User: The target is a HicA family toxin from a Haloferacales type II toxin-antitoxin system: MSGPPRDFSGREIVSVLSSFGYRKDRQRGSHAIMKYTNPDTNEVRTVTVPLHDRVKIGTLQSIAEQCGADDFDAWCRWIDEHR
The starting nanobody, numbered sequentially along its chain, is: EVQLVESGGGLVQAGGSLRLSCAASGSTSTSIEMRWYRQAPGKQRELVASITIVDITKYVDSVKGRFTISRDNAENTLYLQMNSLKPEDTAVYYCWDRRSPISDTSYWGQGTQVTVSS

This is the structural model for those sequences.
Amino acid sequence: MSGPPRDFSGREIVSVLSSFGYRKDRQRGSHAIMKYTNPDTNEVRTVTVPLHDRVKIGTLQSIAEQCGADDFDAWCRWIDEHR
Amino acid sequence: EVQLVESGGGLVQAGGSLRLSCAASGSTSTSIEMRWYRQAPGKQRELVASITIVDITKYVDSVKGRFTISRDNAENTLYLQMNSLKPEDTAVYYCWDRRSPISDTSYWGQGTQVTVSS
């Protein structure tokens, strides 16, 4: 069995992040700036998502890292499950 | 480490109701997603309902309108209100918890039996 799908649009990623508590803070050109405030610590995590129809795999890996992912395949499964 | 303990299962007649609880302990952080799964004898474990940190819920079609998932962040507890129960709902019900969207780390409870007699 091959790994999870990796063909996501930026808008799909933004939608999933929003469903899990991220808010769109602002947009800079073709990039959405997403922010998550940890409800326990009030610390803010910022994730930059390009709004391309198909986000390249290297950029997907960067987005996952910004989300704090230590397992890229798990992050992709999570996106796929909730898009 | 997070420890999950389910309760509220039992034997109930068809048409009846049960309320399942899942208490989480061992961590002070808020779960980003919690789920109820169930497994009937001889069948694969299936997702029943899920809830996210912003209270977005999903249900398997067979329970829509009858089951309600909810949570209480202050008590670190997940609930499943099960109404209009059917014999087909008979299963071991499992609580599932995810603290991070970004790793495969998740936690399972030991399960609570629900038996619906006709």
Where is the site?

Reply: It spans the target's helical residues L17 to F20, C67 and much of A74 to H82, along with strand residue Y36 and loop residues including Y22, P39, D40 and D70. Every structure and binding outcome here is computed, not measured. Each step is compared with the incumbent, the best design so far.

User: The starting binder has no reliable pose, so V54 in CDR2 has no assignable contacts. What is the expected effect of V54I?

Reply: Essentially none. The pose stays uncertain with the extra methyl group, and the starting design remains the incumbent.

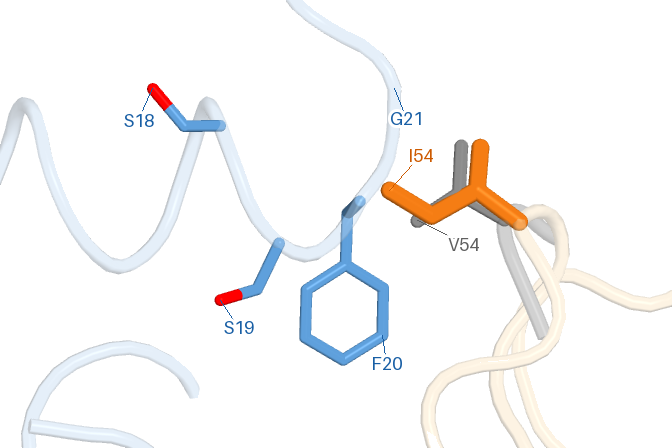
V54I is shown with target S18 to G21, with the old side chain gray, the new one orange and target residues blue. Only one of the repeated predictions is pictured each time, with dashes for its possible hydrogen bonds; the discussion ignores those that don't recur across predictions.

User: T30 in CDR1 and I53 in CDR2 also lack defined partners. Should I worry about T30N/I53L?

Reply: Yes, binding is predicted to worsen, so both are dropped. With no dependable pose, contacts cannot explain why, and neither mutation can be singled out.

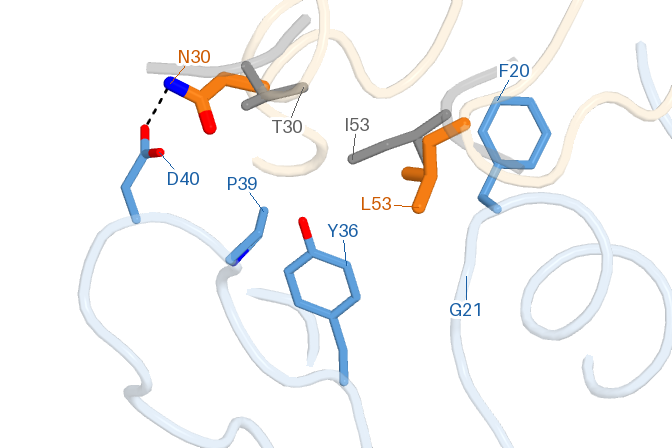
T30N/I53L is shown with target F20, Y36, P39 and D40.

User: Is S29L, at another unplaced CDR1 residue, a favourable change?

Reply: It is predicted to be neutral and is not kept. The added hydrophobic bulk leaves the pose unresolved.

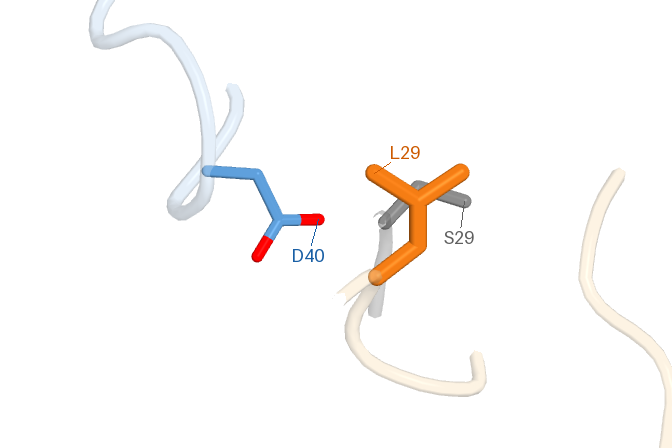
S29L is shown with target D40.

User: P101 in CDR3 has no established contacts either. How would binding shift with P101M?

Reply: It would probably strengthen, and this becomes the incumbent. A credible pose appears, with M101 nestled against the target's F20, Y22, Y36 and W78. Methionine's long, flexible, nonpolar side chain likely suits this aromatic cluster, and removing proline may also free the loop.

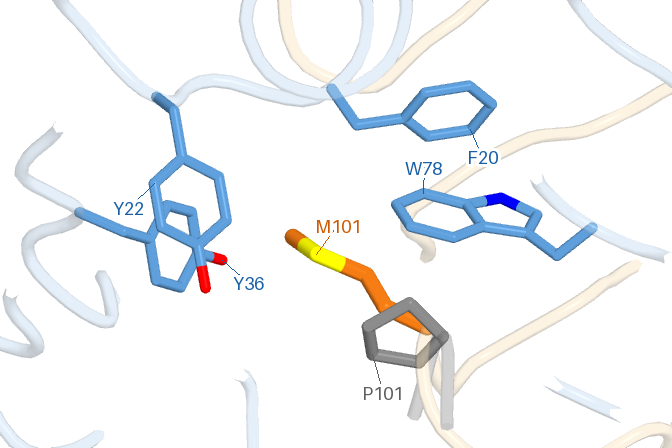
P101M is shown with target F20, Y22, Y36 and W78.

User: S29 now grazes the target's D40. How would S29K change the interaction?

Reply: It likely wouldn't, so serine stays. Despite its opposite charge, lysine also just brushes D40, suggesting a peripheral position.

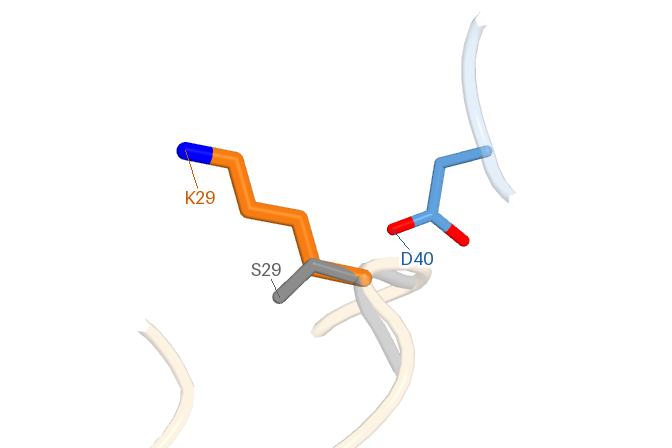
S29K is shown with target D40.

User: I102 in CDR3 rests on the target's G68 and A69. Does I102F weaken binding?

Reply: No, predicted binding strengthens greatly, and F102 is kept. The ring lies against the target's L17, C67, W75 and W78, probably filling a hydrophobic pocket that isoleucine misses. Elsewhere, binder I32 meets target W78 and binder R98 forms a salt bridge with target E81, while binder E33 stops packing against target H82.

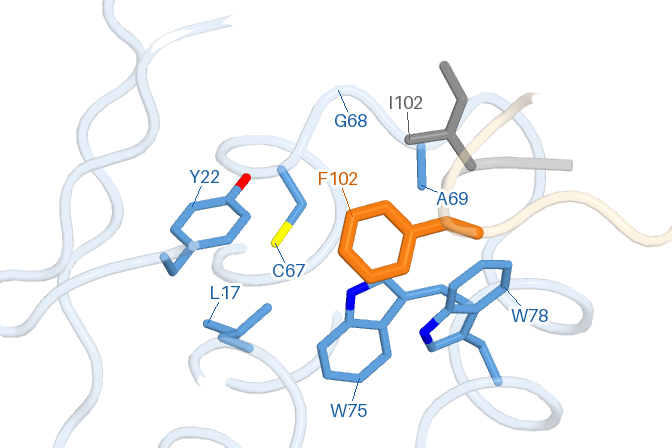
I102F is shown with target L17, C67, G68, A69, W75 and W78.

User: In CDR1, T30 touches the target's P39 and makes backbone and side-chain hydrogen bonds to D40. E33 touches target F20 and hydrogen-bonds to H82. What should I expect from T30R/E33M?

Reply: Much weaker predicted binding, so neither is kept. R30 retains P39 and the backbone bond, trading the other hydrogen bond for a salt bridge with D40. M33 lies against F20 and H82 without hydrogen bonding. The lost bonds may matter, but the two mutations' effects cannot be separated.

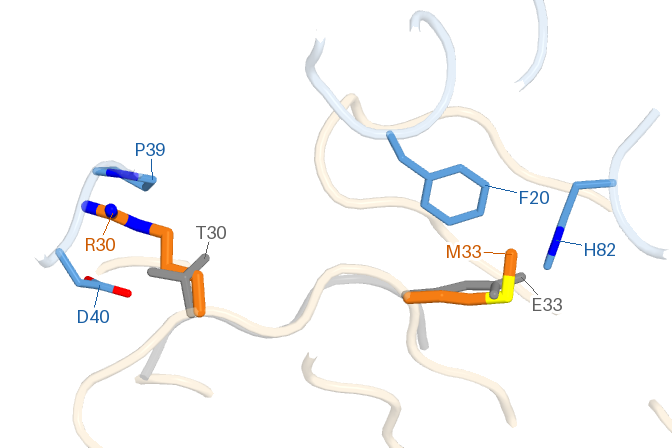
T30R/E33M is shown with target F20, P39, D40 and H82.

User: M101 sits among the target's F20, Y22, Y36 and W78. Should M101Q worry me?

Reply: Yes, binding is predicted to fall sharply, and methionine stays. Glutamine keeps only W78. The binder's I32 and R98 lose W78, and its F102 shifts from target L17 toward G68 and A69. A polar amide, though similar in length, probably suits the cluster poorly and unsettles its neighbours.

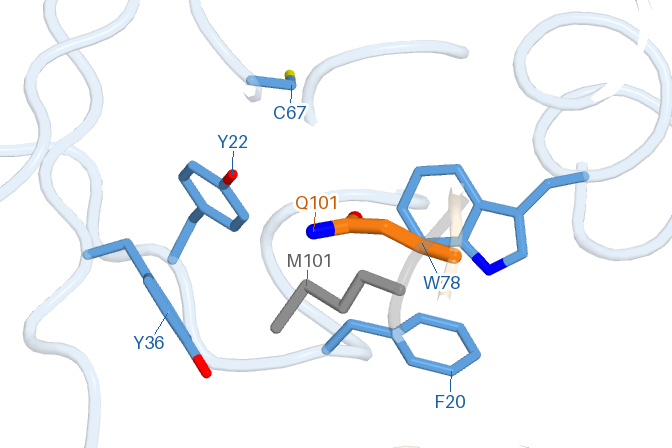
M101Q is shown with target F20, Y22, Y36 and W78.

User: I56 in CDR2 leans on the target's S19. Is I56V favourable?

Reply: It is neutral in the prediction and is not adopted. Valine hardly reaches S19, while binder E33 regains packing against target H82. The S19 contact seems to contribute little.

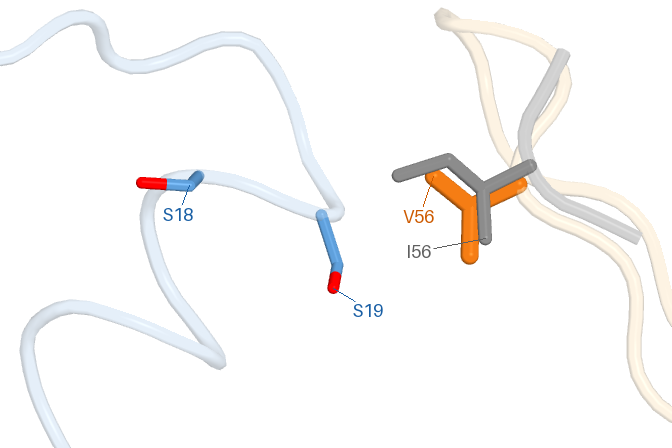
I56V is shown with target S18 and S19.

User: R35, at the end of CDR1, forms a salt bridge with the target's E81 and a hydrogen bond with H82. How would binding shift with R35G?

Reply: It would likely weaken drastically, so arginine stays. The model no longer places the binder reliably. Glycine removes both polar links and may also destabilize the strand beneath the loop.

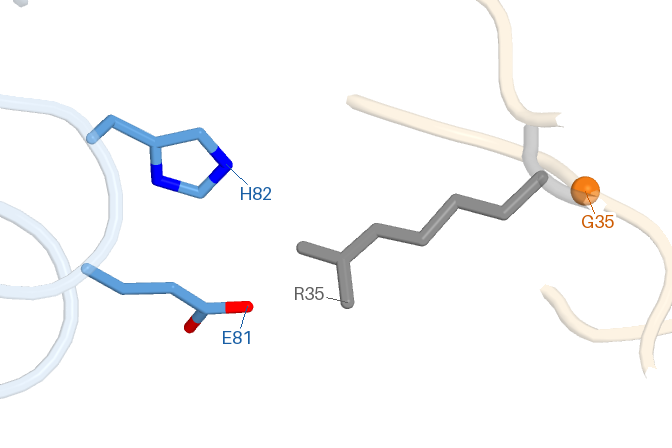
R35G is shown with target E81 and H82.

User: I53 lies against the target's F20. How would I53R change the interaction?

Reply: It is predicted to weaken it severely and is discarded. The pose becomes uncertain, plausibly because a long, charged side chain fits badly against that nonpolar ring.

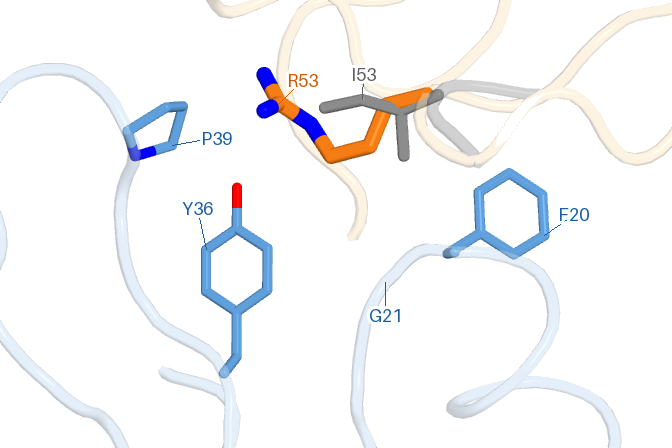
I53R is shown with target F20, G21, Y36 and P39.

User: E33 still touches the target's F20 and hydrogen-bonds to H82. Does E33Y weaken binding?

Reply: No, predicted binding looks unaffected, and the incumbent stands. Tyrosine packs against both rings, which may offset the lost hydrogen bond.

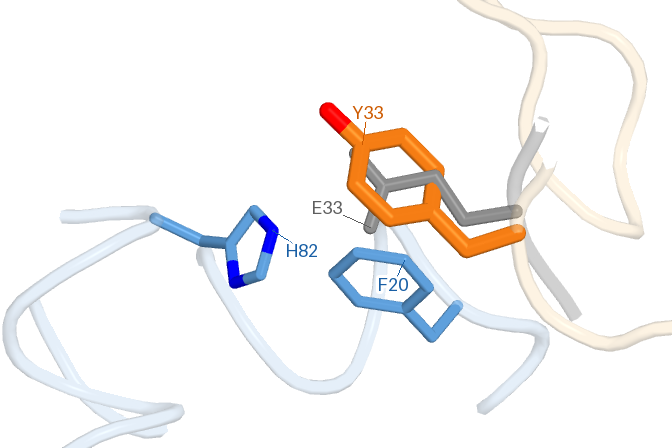
E33Y is shown with target F20 and H82.

User: T30 holds the target's P39 and D40, and F102 contacts its L17, C67, W75 and W78. What is the expected effect of T30P/F102L?

Reply: Binding is expected to diminish greatly, with no trustworthy pose left, so both are dropped. Proline cannot donate hydrogen bonds and leucine may underfill the pocket, but this step cannot divide the blame.

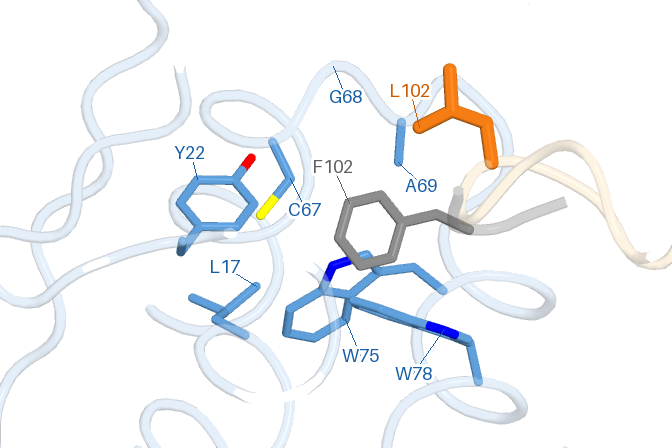
F102L is shown with target L17, C67, W75 and W78.

User: E33 contacts the target's F20 and H82, while R98 in CDR3 touches its W78 and pairs with E81. Should I fear E33Y/R98Q?

Reply: No, it should enhance predicted binding, and both enter the incumbent. Y33 lies against F20 and H82, and Q98 keeps W78 without the salt bridge. Since E33Y alone is neutral, the gain points to R98Q or the combination. The contacts don't explain it, though binder R35 may already satisfy E81.

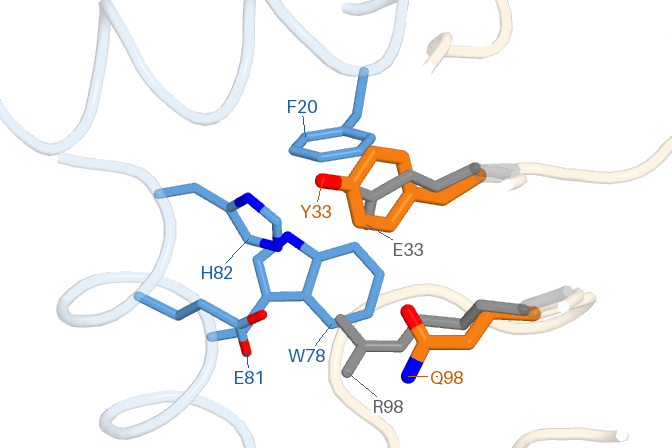
E33Y/R98Q is shown with target F20, W78, E81 and H82.

User: T30 still touches the target's P39 and bonds twice to D40. Is T30P alone favourable?

Reply: No, it is predicted to be strongly unfavourable, and threonine stays. Proline keeps P39 but loses both bonds to D40, probably because it has neither a backbone NH nor a hydroxyl. That could account for the T30P/F102L result, leaving the effect of F102L unknown.

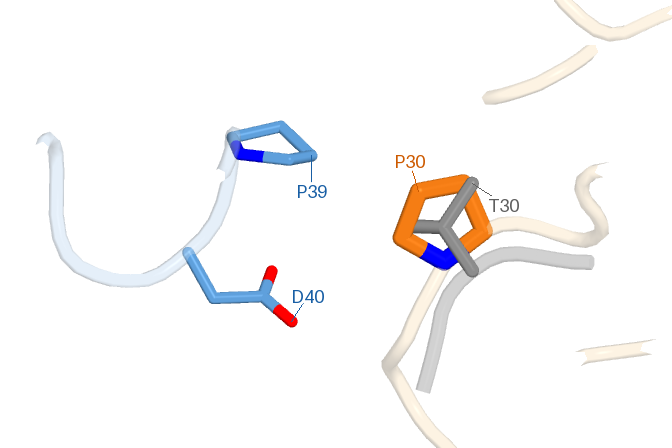
T30P is shown with target P39 and D40.

User: I56 still rests on the target's S19. How would binding shift with I56V in this incumbent?

Reply: It would probably not shift, so isoleucine remains. Valine again only skims S19, while binder V54 picks up target G21. This edge appears tolerant of a small trim.

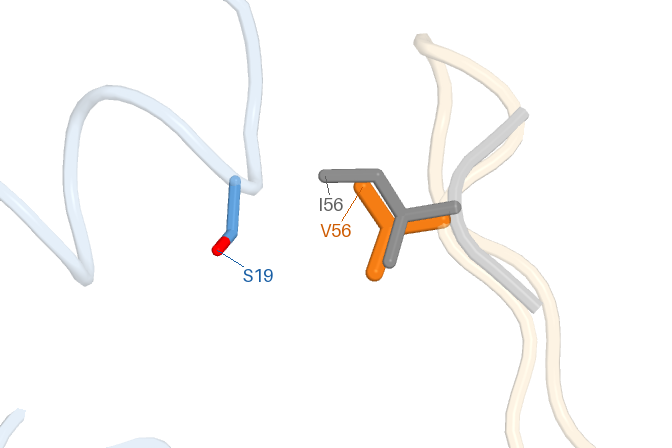
I56V is shown with target S19.

User: S100 in CDR3 makes only glancing contact with the target's W78. How would S100R change the interaction?

Reply: It is predicted to strengthen it, and R100 is kept. Arginine forms a salt bridge with the target's D70, likely because it has the reach and charge to use an acidic residue beside the hydrophobic patch.

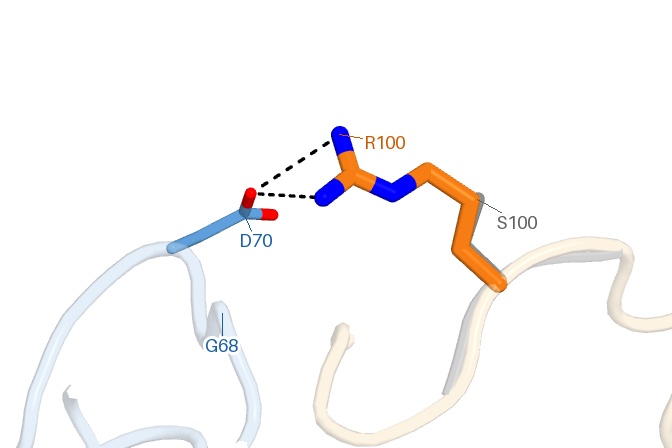
S100R is shown with target G68 and D70.

User: Which design is best overall?

Reply: The one carrying E33Y/R98Q/S100R/P101M/I102F, which has a confidently modelled interface and far better predicted binding than the start: EVQLVESGGGLVQAGGSLRLSCAASGSTSTSIYMRWYRQAPGKQRELVASITIVDITKYVDSVKGRFTISRDNAENTLYLQMNSLKPEDTAVYYCWDQRRMFSDTSYWGQGTQVTVSS

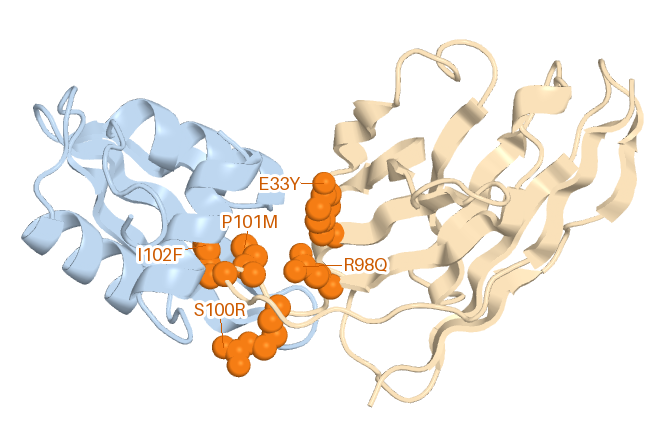
The final complex has the target in pale blue, the binder in pale orange and the mutated side chains as orange spheres.

User: What does this target want from a binder?

Reply: The predictions favour a hydrophobic centre supplied by CDR3: flexible, nonpolar M101 against the target's F20, Y22, Y36 and W78, and aromatic F102 against its L17, C67, W75 and W78. Nonpolar I53 covers target F20.

Around that centre, they favour well-placed polar partners. The binder's T30 hydrogen-bonds to target D40, and its R35 and R100 pair with target E81 and D70. Binder D104 also pairs with target R77, though no step tests it. Binder Y33 and Q98 are favoured together, while the mutations tried at 29, 54 and 56 matter little.

The predictions argue against glutamine at binder position 101, arginine at 53, proline at 30 and glycine at 35. A salt bridge alone guarantees nothing: predicted binding improves when R100 gains one, but also when E33Y/R98Q gives one up.